# Reshaping a minibinder on a flavodoxin-like domain

The surface this binder covers is built mostly from loops and nearby helices, with exposed aromatic rings set among several arginines. It belongs to a flavodoxin-like domain-containing protein from Methanomassiliicoccales.

Target sequence: MRILVMYDSFYGNTERIAKAISEGIREGGHEVDCRHQSVSGEQDFLGVHLWILGSPTRWGRPTFRFKTLVRNAVKDAGKDHDFVVFDTRFEEVHSGAADRLHRMLSKEGLRPLLPPQNFFVEGSELRSEQEEKALQLGRTIAALL

The 63-residue minibinder meets it with a helix, two strands, an acidic loop and a C-terminal tail.

Starting sequence: VSEVTVPADQVDDTADELARLGYAVRLVGDDDDAPEYVLKFVPADSGDAAELLASDSDQRAAP

This is the structural model for those sequences.
């Protein structure tokens, strides 16, 4: 199957998670297009079975530019897509980017494959084992396809 | 506490620039679809930074 992994990232933490998820899915024999939002547009959301979407959490939200890209993609590509959402966040955060993206996409009628996925930062970096957790998530997603 | 009102499509860049200049930044309000947003900010090393962010742990911006 063809899978899109689309993300925003400033400091590389969310990018590291996105790449680990992609690796796990590729191990399952699927094609993965893993893209940063800054080199992407709504057309990159077309012709794929699954959208995997991730952002750092800022003020309980995805980045505004990423939310705009995803919203436009729903308008252009239609609602016949499964999705998984993830974010990076401090552990103390109880509602973040993945929760808002999940709510937005579900409200538009898209089908979540899994609940929102969270990956934890500590200080300026991912906590230990978060990239391994992301790799395992990719393997889990591949098994569900 | 200083503040600036910016269009929704300028929030990310404005907040990033304020952070680079050494400010702690809070986004005001909970609306997902507003055309404009207010960013409140203070120097990150001031005693006011903790107070600006203290009302909601979700205001923390993950790196």
């Amino acid at each position: 199957m063809r899978i899109l992994v689309m993300y925003d990232s400033f400091y590389g933490n969310t990018e590291r998670i996105a790449k680990a998820i992609s690796e796990g899915i590729r191990e399952g024999g699927h094609e993965v297009d893993c893209r940063h939002q800054s080199v992407s547009g709504e057309q990159d959301f077309l012709g794929v079975h699954l959208w995997i979407l991730g952002s750092p959490t800022r003020w309980g939200r995805p980045t505004f530019r990423f939310k705009t890209l995803v919203r436009n993609a729903v308008k252009d590509a239609g609602k016949d897509h499964d999705f998984v959402v993830f974010d990076t966040r401090f552990e103390e955060v109880h509602s973040g980017a993945a929760d808002r993206l999940h709510r937005m996409l579900s409200k538009e009628g898209l089908r979540p494959l899994l609940p929102p996925q969270n990956f934890f930062v500590e200080g300026s970096e991912l906590r230990s084992e978060q990239e391994e957790k992301a790799l395992q998530l990719g393997r889990t997603i591949a098994a569900l396809l | 506490v200083s503040e600036v009102t910016v269009p929704a499509d300028q929030v990310d860049d404005t907040a990033d620039e304020l952070a680079r200049l050494g400010y702690a930044v809070r986004l005001v309000g909970d609306d997902d679809d507003a055309p404009e947003y207010v960013l409140k900010f203070v120097p990150a090393d001031s005693g006011d930074a903790a107070e600006l962010l203290a009302s909601d742990s979700d205001q923390r911006a993950a790196p």

Every structure and outcome here is computed, not measured. Each design is made from, and compared with, the best so far, called the incumbent.

## 1. R60T

In the binder's tail, R60 rests against target F90 and forms a salt bridge with E92. What R60T does to predicted binding is essentially nothing. Threonine only grazes target T57, R58 and F90, so the salt bridge seems dispensable. The incumbent stays.

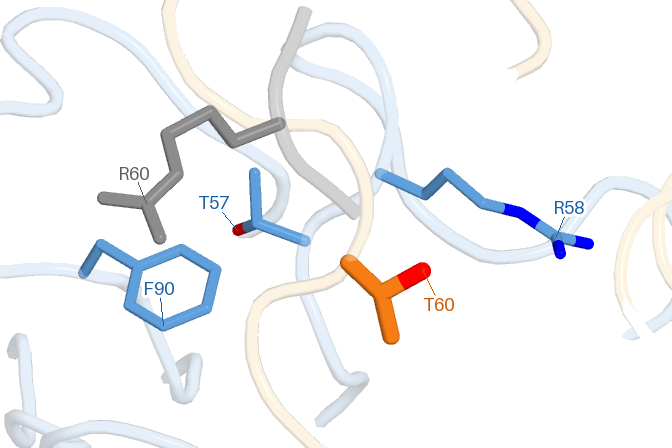
R60T near target T57, R58 and F90, with the old side chain overlaid in gray, the new one in orange and target residues in blue. Only one of the repeated predictions is pictured each time, with dashes for its possible hydrogen bonds; the text follows the consensus of the predictions, so the two can differ.

## 2. G29K

G29, in the binder's acidic loop, hydrogen-bonds through its backbone to target R61. With G29K, computed binding comes out far weaker. Lysine finds no lasting partner, binder D30 loses target R100, and binder D31 loses its bond to R61. The loop may need glycine's flexibility, or may tolerate positive charge poorly.

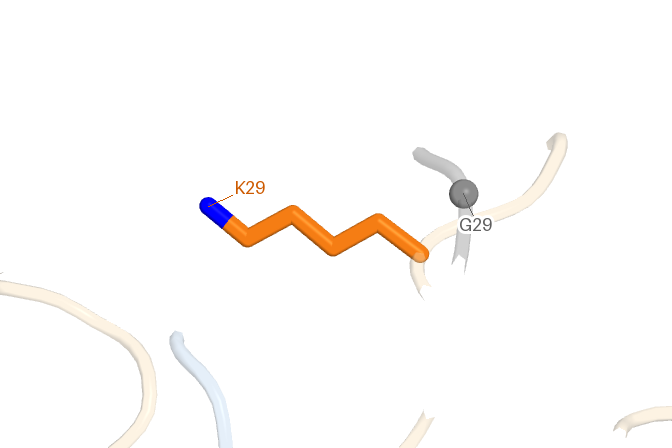
G29K, with no target residue close enough to draw.

## 3. A15L

A15, on the binder's first helix, touches target W59. The A15L variant is predicted to be a stronger binder and becomes the incumbent. Leucine meets the same tryptophan, probably burying more of its ring. Elsewhere, binder D32 gains a salt bridge to target R103.

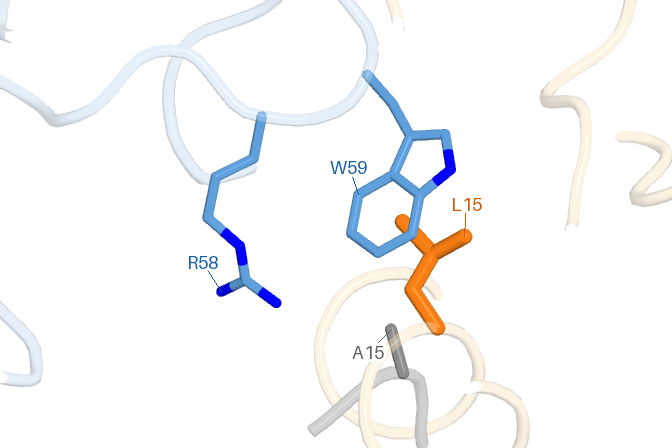
A15L beside target R58 and W59.

## 4. Q59N

The incumbent's tail residue Q59 lies against target W59, and their backbones share a hydrogen bond. Q59N is predicted to be highly detrimental to binding. The shorter asparagine hardly reaches W59, and the backbone bond passes to binder R60. Lost packing is a plausible cause.

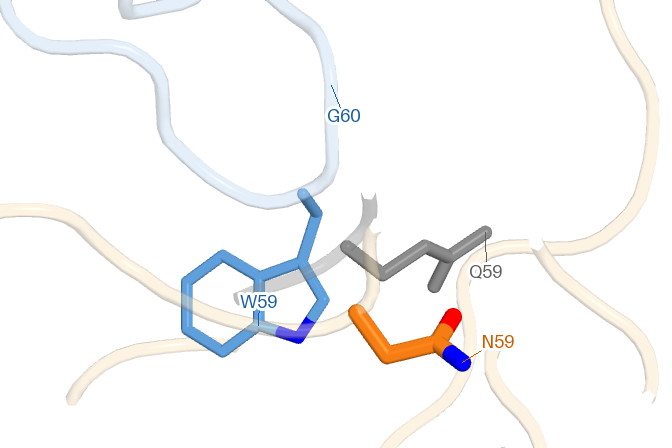
Q59N beside target W59 and G60.

## 5. A61P

Further along the tail, A61 touches target R58 and W59. The A61P variant is modelled to associate about as readily as the incumbent and is not kept. Proline retains both contacts, suggesting that the tail accommodates its rigid ring.

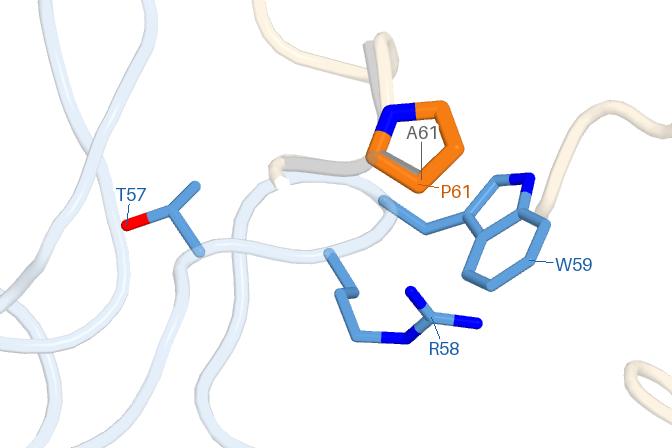
A61P with target T57, R58 and W59.

## 6. L27I

L27, on the binder's second strand, nestles among target W59, R61 and F64. Should L27I be adopted, the target is expected to be held about equally tightly, so leucine stays. The equally sized isoleucine reaches all three partners. The tail's backbone bond to W59 again shifts to R60, so that shift alone is unlikely to explain design 4.

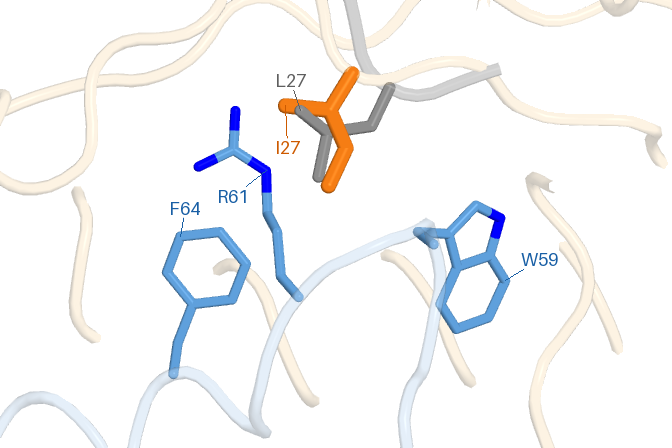
L27I among target W59, R61 and F64.

## 7. D58N and R60E

Binder D58 hydrogen-bonds to the backbone of target G60, H94 and S95, while binder R60 pairs with target E92. What D58N and R60E do to predicted binding is reduce it sharply. Asparagine loses the H94 bond, and glutamate puts negative charge near E92. Since threonine is tolerated at 60, repulsion or the loss of D58 is a likelier cause than the missing salt bridge.

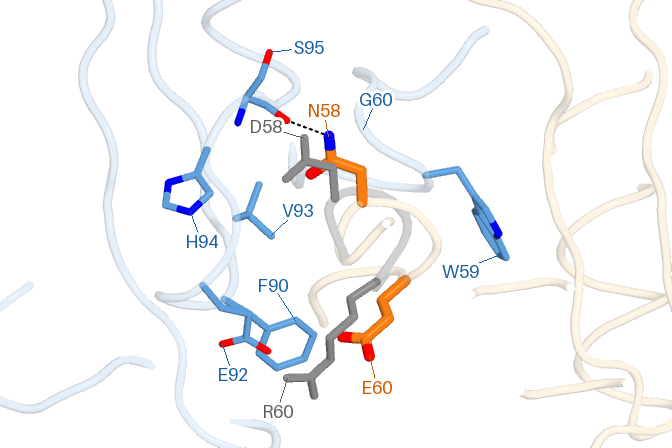
D58N and R60E with target W59, G60, F90, E92, H94 and S95.

## 8. Q59I and A61D

Binder Q59 and A61 both lean on target W59, and A61 also touches R58. With Q59I and A61D, modelled binding comes out much weaker. Aspartate gains a salt bridge to R58, but isoleucine only brushes W59. Losing glutamine may be the problem, though neither change is tested alone.

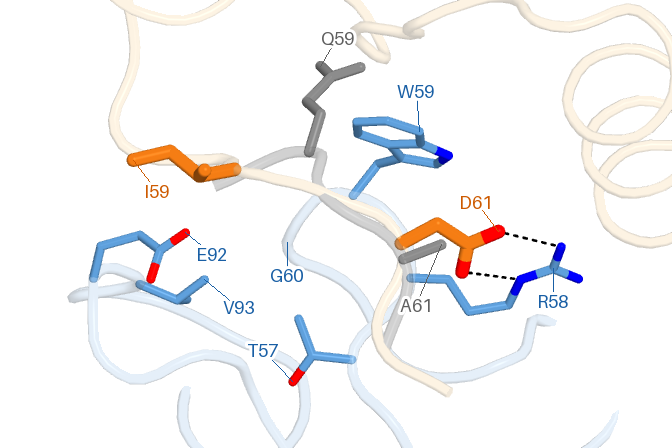
Q59I and A61D near target R58, W59, G60 and V93.

## 9. L27V

This change shortens L27, the strand residue touching target W59, R61 and F64. The L27V variant is a weaker binder in the prediction. Valine keeps only R61. Isoleucine is also branched near the backbone and is tolerated, so valine probably just lacks the reach for the aromatic rings.

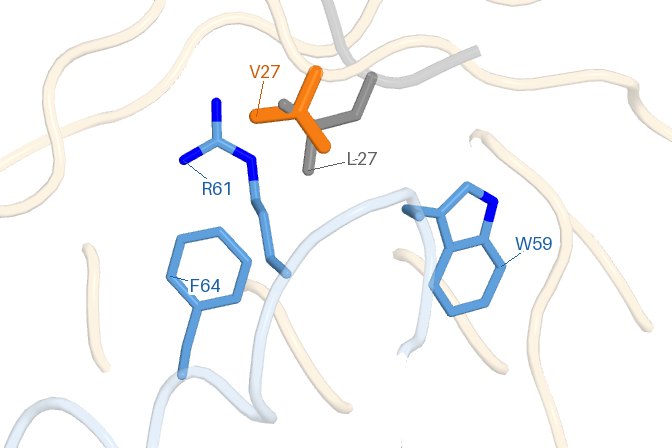
L27V with target W59, R61 and F64.

## 10. D12K

D12, on the binder's first helix, sits against target T63 and F64 and hydrogen-bonds to the backbone of F64 and R65. D12K is expected to be severely detrimental to binding. No reliable pose emerges, so new contacts cannot be read. Aspartate probably caps the start of a target helix by accepting hydrogen bonds, which lysine's side chain cannot do.

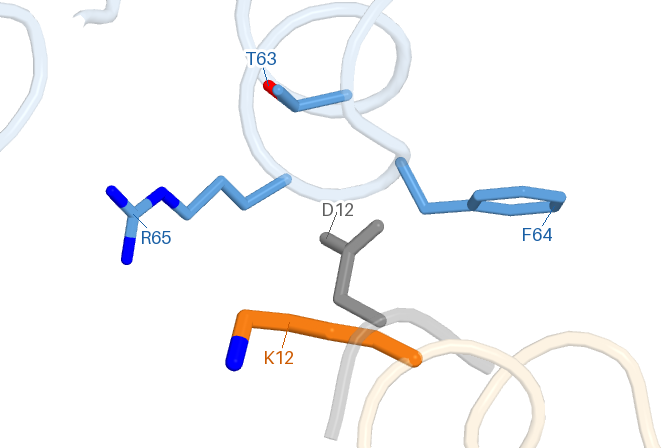
D12K with target T63, F64 and R65.

## 11. D12Y and D32R

Binder D12 grips the backbone of target F64 and R65, while D32 in the acidic loop pairs with target R61, R100 and R103. The variant carrying D12Y and D32R is predicted to associate far less readily. Its placement is uncertain. Either losing the cap or putting arginine among arginines could be responsible.

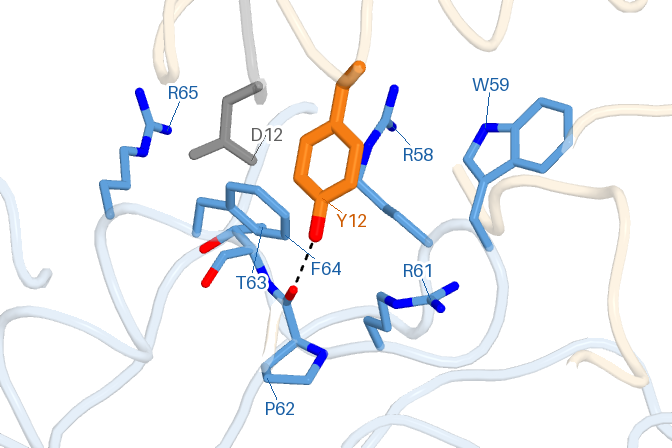
D12Y near target W59, R61, T63, F64 and R65.

## 12. Q59D

Binder Q59 holds target W59 through packing and a backbone bond. Should Q59D be adopted, the target is expected to be held far more weakly. The complex is too uncertain to interpret, but a short, charged side chain plausibly makes a poor partner for the ring.

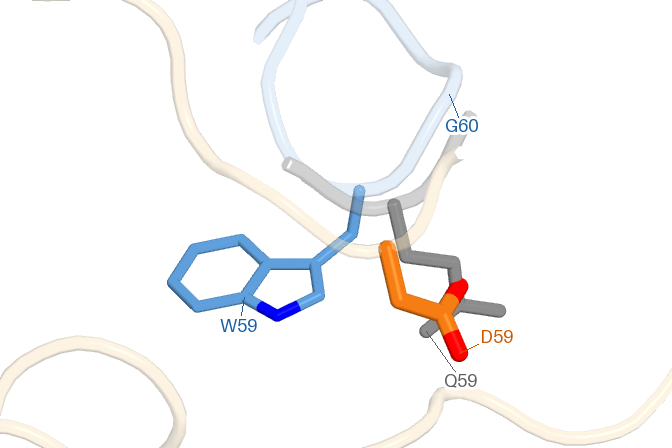
Q59D with target W59 and G60.

## 13. D33R

D33, in the binder's acidic loop, forms a salt bridge with target R71. What D33R does to computed binding is reduce it greatly. The new arginine lies against R71, and binder D31 loses its backbone bond to target R61. Attraction has probably become repulsion.

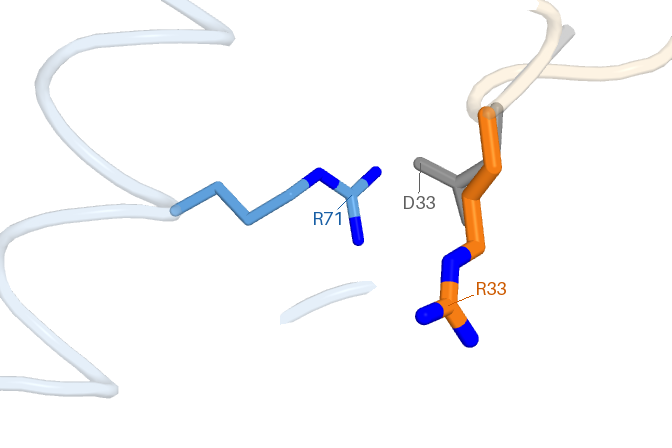
D33R beside target R71.

## 14. V25T and S57P

V25, on the binder's second strand, hydrogen-bonds through its backbone to target W59, and tail residue S57 skims target E92 and V93. With V25T and S57P, predicted binding comes out stronger, and both join A15L in the incumbent. Threonine only grazes W59 and proline only grazes V93, so the contacts do not explain the gain. Proline might stiffen the tail, but neither change can be credited alone.

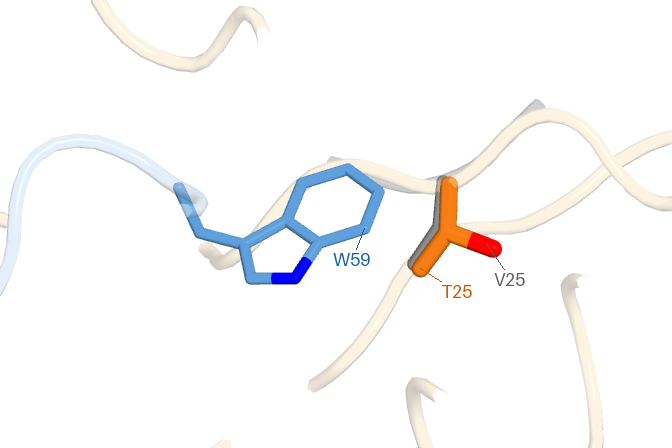
V25T beside target W59.

## 15. Q59N

In the new incumbent, Q59 keeps its packing and backbone bond with target W59. Q59N is again predicted to be highly detrimental to binding. Asparagine makes a hydrogen bond to W59, but this apparently cannot replace the fit of the longer glutamine.

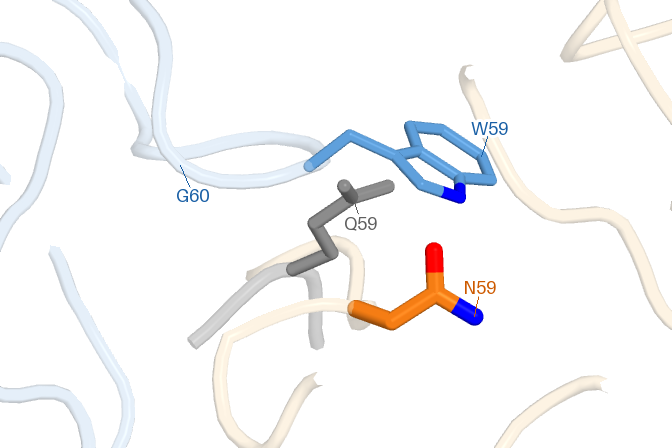
Q59N with target W59 and G60.

## 16. Q59N and A61P

Both tail residues touch target W59, with A61 also meeting R58. The variant carrying Q59N and A61P is modelled as a much weaker binder. Both new side chains contact W59, though proline loses R58. Asparagine is the likely cause, since it is costly alone, and merely touching the ring seems insufficient.

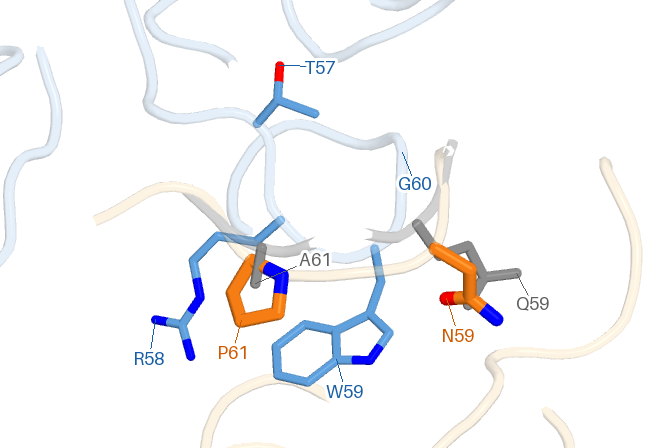
Q59N and A61P with target T57, R58, W59 and G60.

## 17. A61P

Here A61, resting on target R58 and W59, changes by itself. The A61P variant is predicted to associate about as readily as the incumbent, which stays. Proline keeps both contacts, further implicating asparagine in design 16.

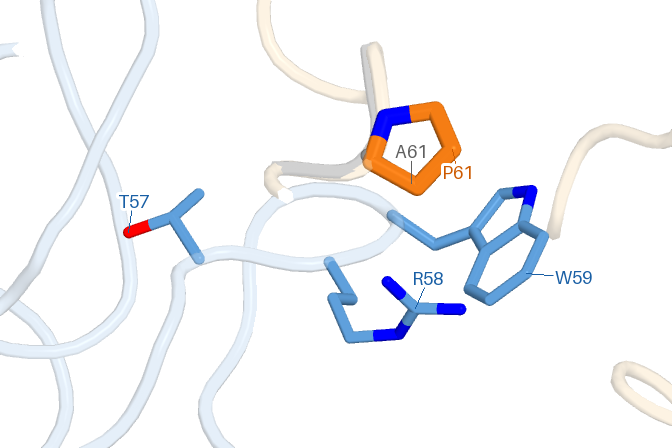
A61P beside target T57, R58 and W59.

## What this target wants

The best design overall is design 14, carrying A15L, V25T and S57P. It is predicted to bind far better than the start, with a confidently modelled interface.

Final sequence: VSEVTVPADQVDDTLDELARLGYATRLVGDDDDAPEYVLKFVPADSGDAAELLASDPDQRAAP

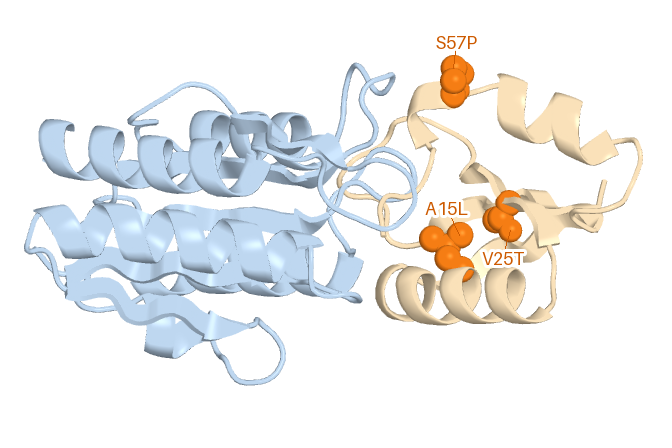
The final complex, with the target in pale blue, the binder in pale orange and the changed side chains as orange spheres.

The predictions favor hydrophobic cover for target W59 and F64. Leucine is preferred to alanine at binder position 15, and position 27 takes leucine or isoleucine over valine. Binder V11 and Y37 also touch F64 but are untested.

Around that patch, they favor aspartates on the binder: D12 against the backbone of target F64 and R65, and D33 against target K67 and R71. Binder D30 and D32 meet target R100, though neither is changed alone. Keep glycine at 29, and avoid positive charge at 12 or in the acidic loop.

In the tail, the predictions favor glutamine at 59 over the shorter asparagine or aspartate, and proline at 57 together with threonine at strand position 25. Position 60 tolerates threonine and 61 tolerates proline, but avoid pairing asparagine at 58 with a glutamate at 60 that faces target E92.